# Fitting a minibinder to a PTS EIIA domain

How can a small protein cover a patch of leucine and isoleucine while also satisfying the histidines, arginines and hydroxyl groups around it? Nonpolar surface benefits from burial, but polar groups need partners to replace the water they lose. The site posing this problem lies on the PTS EIIA type-2 domain of the multiphosphoryl transfer protein from Haemophilus influenzae.

Target sequence: LELSESNIHLNANAIDKQQAIEMAVSALVQAGNVENGYLQGMLARELQTSTFLGNGIAIPHGTLDTRLMVKKTGVQVFQFPQGIEWGEGNIAYVVIGIAARSDEHLSLLRQLTHVLSDEDTAAKLAKITDVAEFCAILMGE

Starting minibinder, 63 residues: EIIEVKVKYEDLENVFEFKDNFKASFLEEEEVYFLPVKYKGRPAIGLFIKRDDIVTVYVAEIN

Co-folded model of the target and the binder:
């Protein structure tokens, strides 16, 4: 698994959180990370508790019930410049849909955790218009 | 900086303060969870992975 420009969708639009999650799952399916049924797991996880991380970023991911649908660890990143309500007054400008297996690509997942914890970096991601620059920042460049 | 913390499952809520309604009982075996937490009183993002009775957490303090 590598993060590439094909996994990053800038200037996207969604009317609400559910549509944003649907878009993320659709991209994960098309990239070969998950089976079609994965959407229900990601939605169920979000209903259990919010996946909003702070800094304008949400990272929706699935539950155990859909774990068998994960074929390969992968991420799909969506930038929503106008913001998506993610509950309790939280607005997500970057949504990273994640399909992950704990024993696969852990270094990428730890890198994302590190990059997204930096407030200035997160603010840049919400406004960048160049997909190569976006990708470089996520990779810690 | 990311630090690695290993915690017994039963002690997880003593070490990390979860946001919203998240509870340690929501962690499923070998699933990956990205969670906003407080660690030692400071806000952070944690990457949580439970295996048996041990939870490994990669913690990045929010700056």
């Amino acid at each position: 698994l590598e993060l590439s420009e094909s996994n990053i969708h800038l200037n996207a639009n969604a009317i609400d959180k559910q549509q944003a999650i649907e878009m993320a799952v659709s991209a994960l399916v098309q990239a070969g990370n998950v089976e079609n049924g994965y959407l229900q797991g990601m939605l169920a996880r979000e209903l259990q508790t919010s996946t909003f991380l702070g800094n304008g970023i949400a990272i929706p991911h699935g539950t155990l019930d859909t774990r068998l649908m994960v074929k390969k660890t992968g991420v799909q990143v969506f930038q929503f410049p106008q913001g998506i309500e993610w509950g309790e007054g939280n607005i997500a400008y970057v949504v990273i849909g994640i399909a992950a297996r704990s024993d696969e690509h852990l270094s990428l997942l730890r890198q994302l955790t590190h990059v997204l914890s930096d407030e200035d970096t997160a603010a840049k991601l919400a406004k960048i218009t160049d997909v190569a620059e976006f990708c470089a920042i996520l990779m810690g460049e | 900086e990311i630090i690695e913390v290993k915690v017994k499952y039963e002690d997880l809520e003593n070490v990390f303060e979860f946001k919203d309604n998240f509870k340690a009982s929501f962690l499923e075996e070998e699933e990956v969870y990205f969670l906003p937490v407080k660690y030692k009183g400071r806000p952070a993002i944690g990457l949580f992975i439970k295996r048996d009775d041990i939870v490994t957490v990669y913690v990045a303090e929010i700056n």

Every structure and binding outcome here is a prediction, with no experimental measurement behind it. Each variant mutates the binder and is compared with the best design so far, initially the starting sequence.

## The second strand and the loop before it

Q: What does E30G+F34L do?

A: The model finds it less likely to bind. Binder Glu30 gives up a salt bridge to target Arg67 and a backbone hydrogen bond to Ser102. On the second strand, Leu34 keeps phenylalanine's contacts with target Leu53, Ile59 and Leu109 but misses Ile98. Either mutation could be responsible.

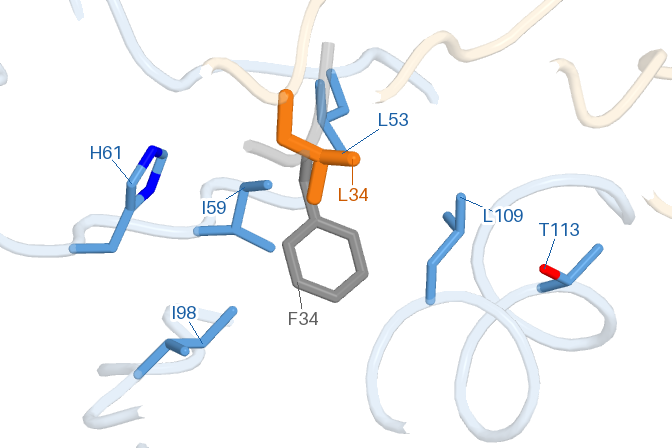
F34L beside target Leu53, Ile59, Ile98 and Leu109, with the old side chain gray, the new orange and target residues blue. These views use one predicted model apiece and draw its polar contacts as dashes; the text follows the consensus of the predictions, so the two can differ.

Q: How does F22L+E30D+F34L fare?

A: Predicted binding is again less likely. Binder Leu22 still meets target Thr49, while Leu34 loses target Leu53 and Ile98. Binder Asp30 retains the charge but not the salt bridge, perhaps because it is one carbon shorter.

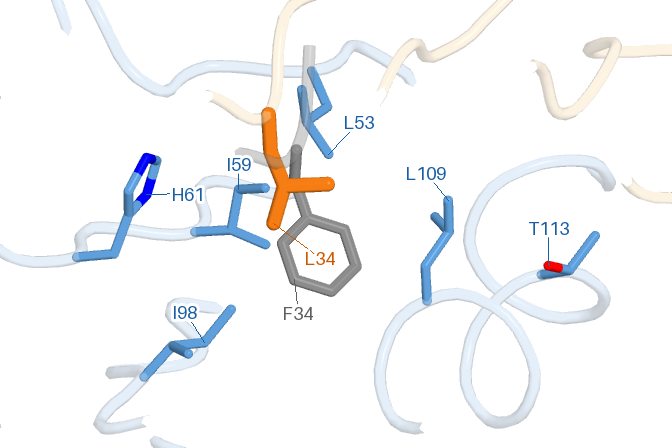
F34L among target Leu53, Ile59, His61 and Ile98.

Q: What follows from V32F?

A: The modelled chance of binding is about the same, so valine stays. This loop position trades target Ala100 and Leu109 for Arg67 and His105 while keeping Ser102, apparently an even exchange.

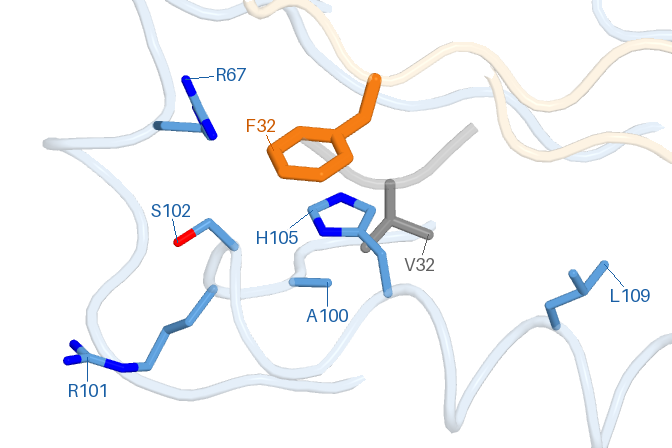
V32F with target Arg67, Ala100, Ser102, His105 and Leu109.

Q: What about F26D+E61P?

A: The model sees little difference, and the pair is not kept. Binder Phe26 lies against target Gln48 and Thr49, whereas Asp26 makes a backbone hydrogen bond to Gln48. On the fourth strand, either residue at binder position 61 only grazes target Ser117.

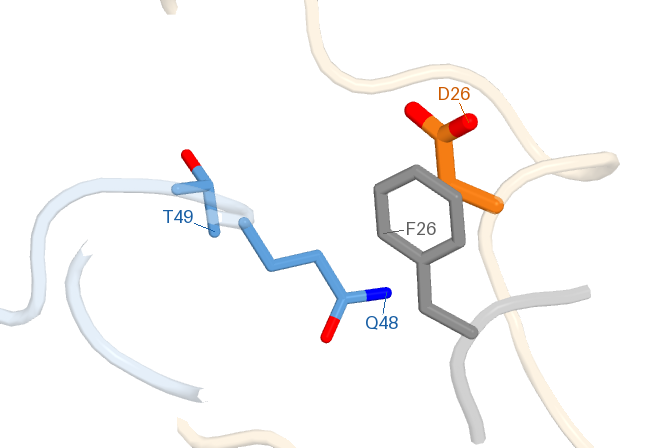
F26D near target Gln48 and Thr49.

## Loops and outer contacts

Q: How does V32S+R51S compare?

A: It is less likely to bind, by the model. Binder Ser32 touches target His105 instead of Ala100, Ser102 and Leu109. On the third strand, Ser51 loses arginine's hydrogen bond to target Ser102. The two small side chains may leave this region poorly covered.

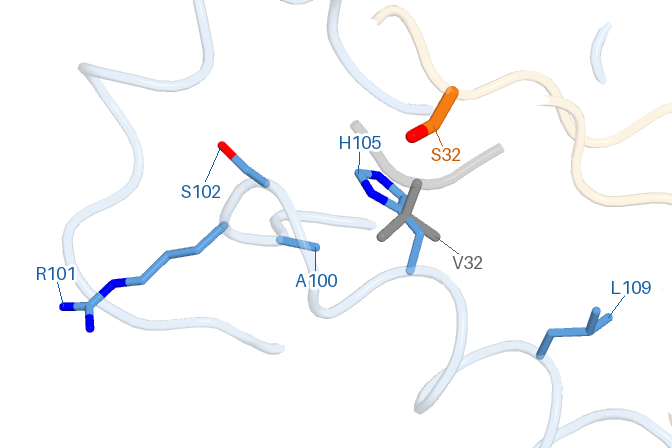
V32S with target Ala100, Ser102, His105 and Leu109.

Q: What is the effect of I49T+N63K?

A: The computed likelihood of binding falls. The binder's terminal Lys63 preserves backbone hydrogen bonds with target Ser117 and Glu119 and adds contact with Asp118. On the third strand, however, Thr49 loses isoleucine's contact with target Ser102, a possible cause.

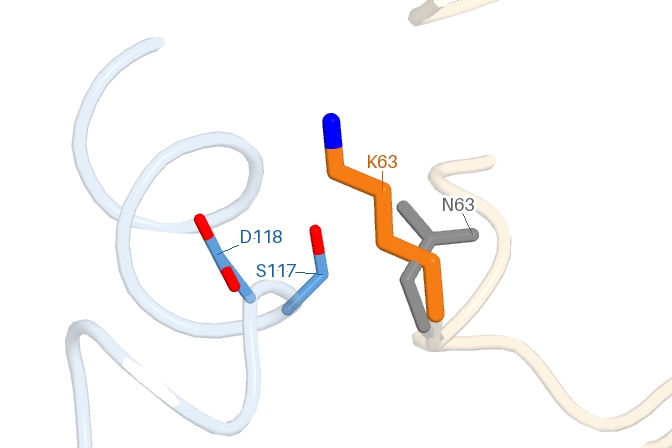
N63K beside target Ser117 and Asp118.

Q: And N63Y?

A: Binding becomes less likely in the model. Binder Asn63 pairs its backbone with those of target Ser117 and Glu119, but tyrosine merely brushes Ser117. The bulky ring may prevent the main chains from lining up.

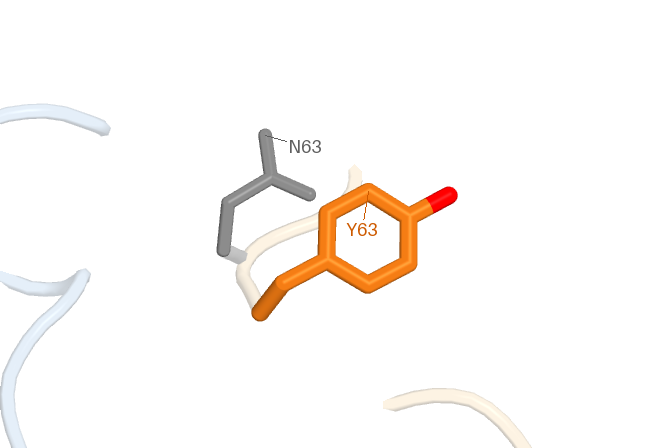
N63Y, with the old binder laid onto the new pose.

Q: What happens with I2T+F26H+Y58Q?

A: Predicted binding is about as likely as before, and nothing is carried forward. Binder Thr2 still meets target Arg110, and His26 keeps target Gln48 but not Thr49. Binder Gln58 loses target Leu106 while hydrogen bonding to Arg110, which may compensate.

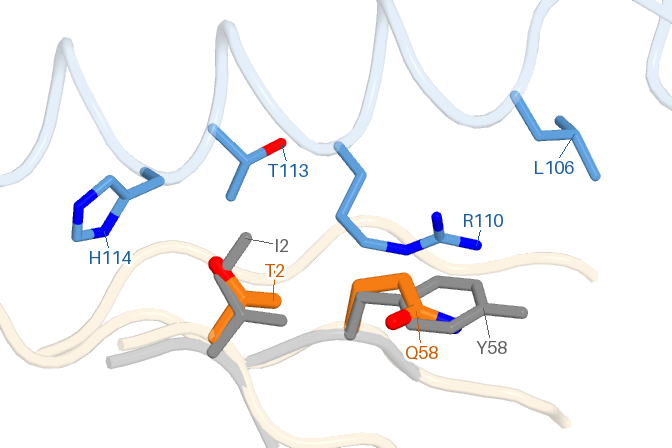
Y58Q and I2T with target Leu106, Arg110, Thr113 and His114.

Q: What does F26D do alone?

A: By the model, it is slightly more likely to bind and becomes the best design so far. A backbone hydrogen bond to target Gln48 again replaces the ring's contacts with Gln48 and Thr49. Aspartate may suit this polar edge, and E61P may have masked the small gain earlier.

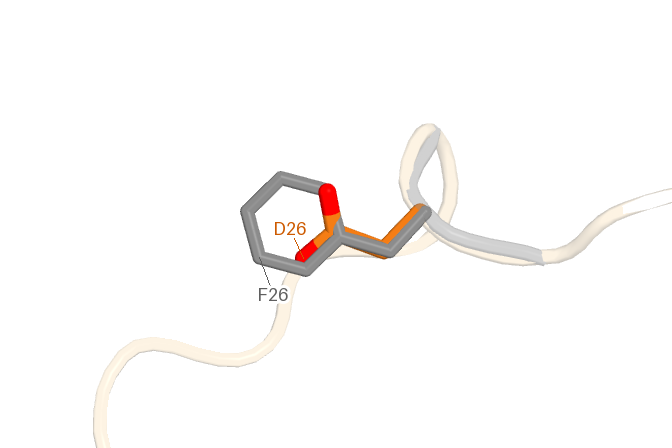
F26D, with the old binder superimposed on the new pose.

## The strands over the nonpolar patch

Q: How does V32P+F34W fare?

A: This variant is more likely to bind, by the model, and both mutations are kept. In the Asp26 design, binder Phe34 contacts target Ile59, His61, His105 and Leu109. Tryptophan also reaches Leu53, Ile98, Leu108 and Leu116 and hydrogen bonds to His105, consistent with its broader ring and NH donor. Binder Pro32 stays against target His105 but loses valine's backbone hydrogen bonds to Arg45 and His61. Proline may stiffen the loop, so the credit cannot be assigned to either mutation.

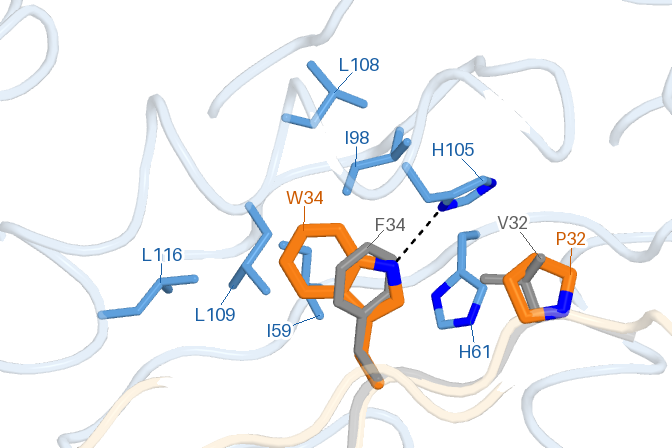
F34W and V32P with target Ile59, His61, Ile98, His105 and Leu109.

Q: What comes of L47Y+Y58I?

A: Binding is predicted to be far less likely. Previously, binder Leu47 on the third strand meets target His105 and Leu106, and Tyr58 on the fourth also meets that leucine. The variant cannot be placed reliably, so no new contacts explain the result.

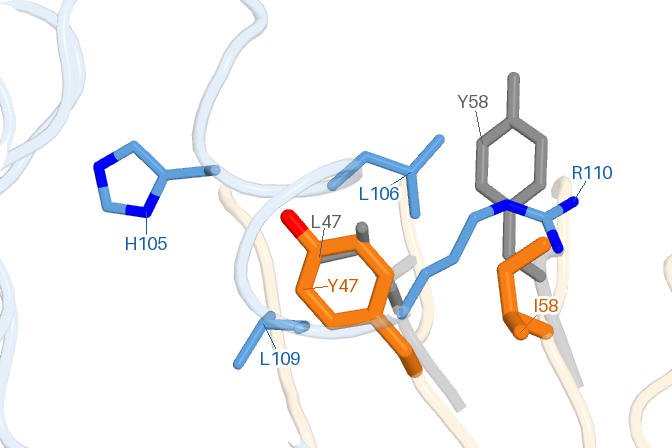
L47Y and Y58I with target His105, Leu106, Leu109 and Arg110.

Q: What about P32H+L47Q?

A: It too is far less likely to bind in the model, with no dependable bound arrangement. Both replaced residues rest against target His105. This variant and the preceding one share the loss of binder Leu47, suggesting that its nonpolar shape matters, though neither isolates it.

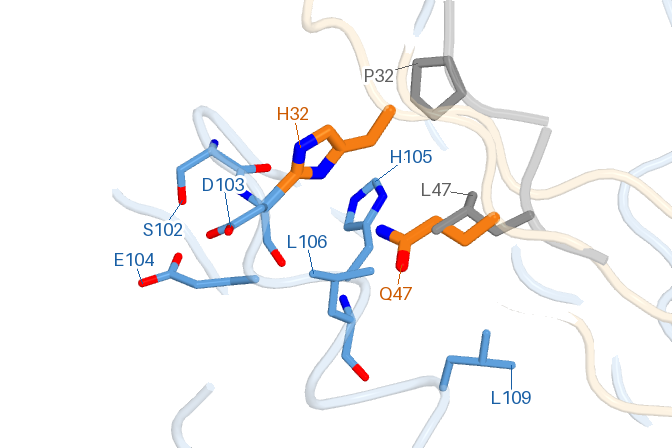
P32H and L47Q near target Ser102, His105 and Leu106.

Q: How does D20Y+W34F compare?

A: The model makes binding less likely. In a binder loop, Tyr20 removes a negative charge near target Glu88 and touches Phe52 and Asn90. Binder Phe34, though, loses the hydrogen bond to target His105 and contact with Leu53, His61, Ile98 and Leu116, gaining only Leu112. Those losses may outweigh the relieved repulsion.

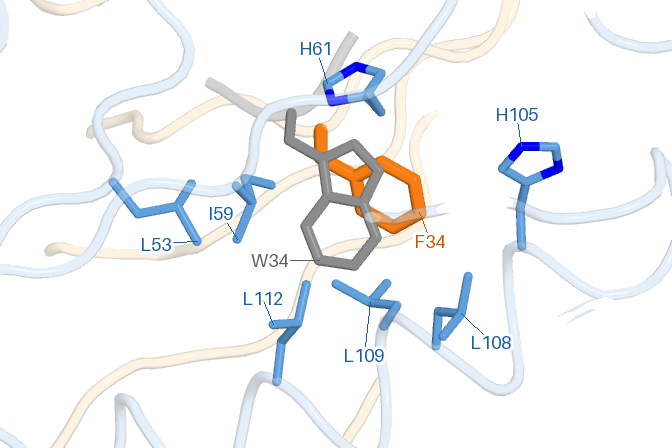
W34F among target Leu53, Ile59, His105 and Leu112.

Q: What does P36A+A60V+E61L do?

A: It raises the predicted likelihood of binding and becomes the best design so far. On the fourth strand, Ala60 hardly reaches target Thr113, whereas valine sits against Leu109, Thr113 and Ser117. Binder Ala36 keeps target Leu53, and Leu61 remains marginal. Valine filling space beside the target helix is a plausible but unisolated cause.

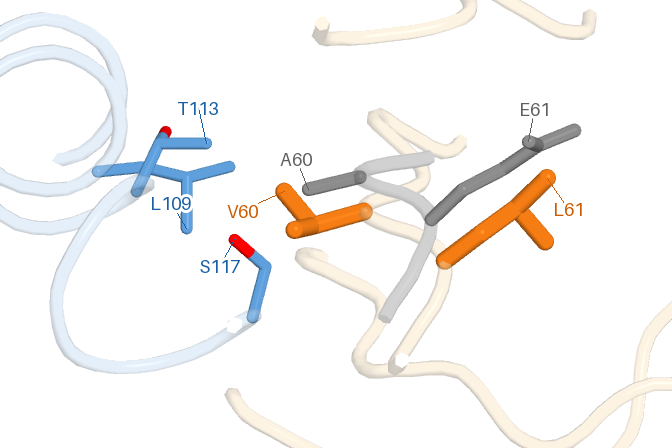
A60V and E61L with target Leu109, Thr113 and Ser117.

Q: What follows from Y33D+W34L?

A: The modelled chance of binding rises, and both mutations carry forward. Binder Tyr33 lies against target Arg45 and Gln48, whereas aspartate forms a salt bridge with Arg45 and touches Leu64. Binder Leu34 keeps backbone hydrogen bonds to target Arg45 and His61, although its packing shrinks to Ile59 and His61. Binder Lys19 also gains hydrogen bonds to target Thr49 and Phe52. These polar gains may repay the lost bulk, so a large ring at position 34 appears optional in this setting.

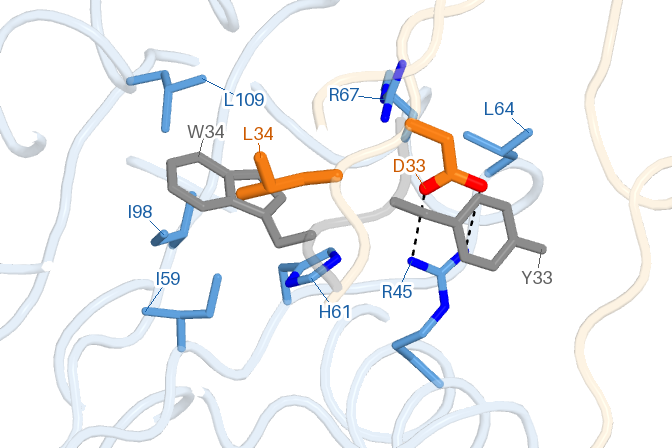
W34L and Y33D with target Arg45, Ile59, His61 and Leu64.

## The polar rim

Q: What is the effect of D20T+P32R?

A: The variant is far less likely to bind, by the model. Binder Thr20 loses aspartate's hydrogen bond to the backbone of target Ser50. Binder Arg32 gains a salt bridge with target Asp103 but brings positive charge near Arg67. Repulsion, a looser loop or lost hydrogen bonds could each contribute.

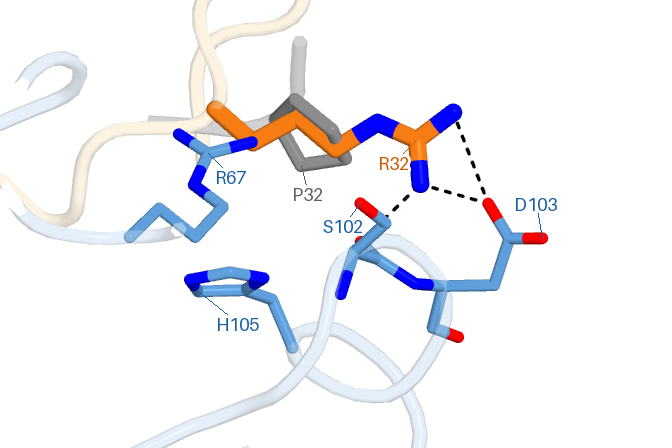
P32R with target Arg67, Ser102, Asp103 and His105.

Q: How does E28Y+E31S fare?

A: Its computed chance of binding drops sharply. Binder Glu31 holds a salt bridge to target Arg67 and a hydrogen bond to Ser102, while short, neutral serine only contacts Leu64. Binder Tyr28 largely loses glutamate's contact with that same leucine. The missing charge pair is a plausible contributor.

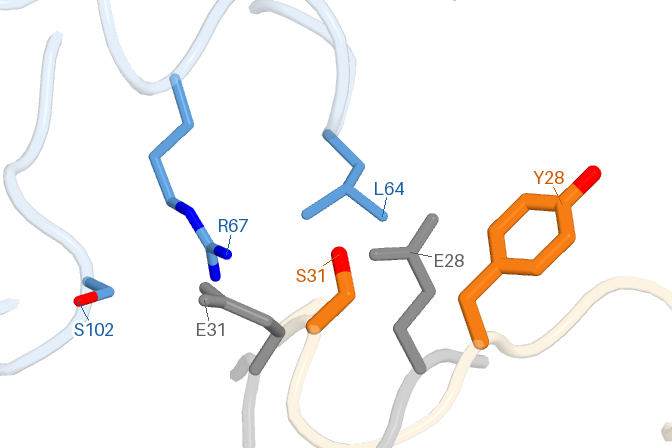
E31S and E28Y near target Leu64, Arg67 and Ser102.

Q: What happens with F22H+A36Q?

A: The model finds binding far less likely. Binder His22 keeps target Thr49 but loses phenylalanine's packing and backbone pairing with Gln48. Binder Gln36 meets target Leu53 more fully than alanine does, yet binder Lys19 loses its hydrogen bonds to target Thr49 and Phe52. Together the mutations may unseat this binder loop.

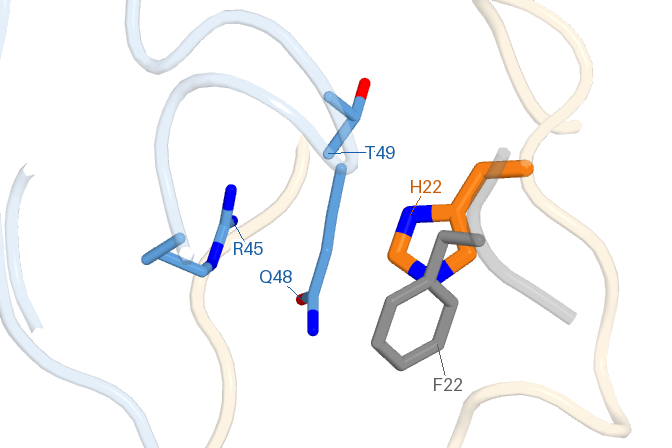
F22H beside target Arg45, Gln48 and Thr49.

## The whole interface

The best design overall carries F26D+V32P+Y33D+F34L+P36A+A60V+E61L. By the model, it is far more likely to bind than the start, and its interface is confidently predicted.

Final sequence: EIIEVKVKYEDLENVFEFKDNFKASDLEEEEPDLLAVKYKGRPAIGLFIKRDDIVTVYVVLIN

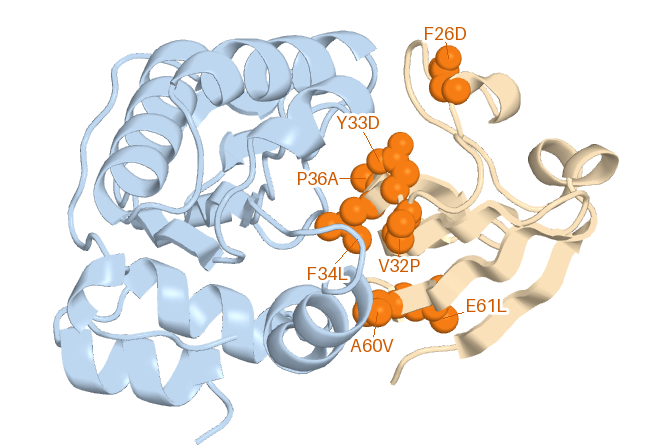
The final complex, with the target pale blue, the binder pale orange and side chains that differ from the start as orange spheres.

At the centre, the predictions favor aliphatic side chains on the binder's strands: Leu34 against target Ile59 and His61, Ile45 against target Leu53, Leu109 and Leu116, Leu47 against target His105 and Leu106, and Val60 against target Leu109 and Thr113. Tryptophan also serves at position 34, where the preferred size seems to depend on the neighbours.

Around that centre, they favor acids facing arginines, with binder Glu31 paired to target Arg67 and binder Asp33 to target Arg45. The preferred binder also has a compact Pro32 beside target His105, Phe22 pairing its backbone with target Gln48, and Asn63 doing so with target Ser117.

The predictions disfavor tyrosine at binder position 63. With less certainty, because the mutations come in pairs, they argue against placing arginine at position 32, removing an acid paired with target Arg67, making binder Leu47 polar or aromatic, and disturbing the binder loop from Lys19 to Phe22.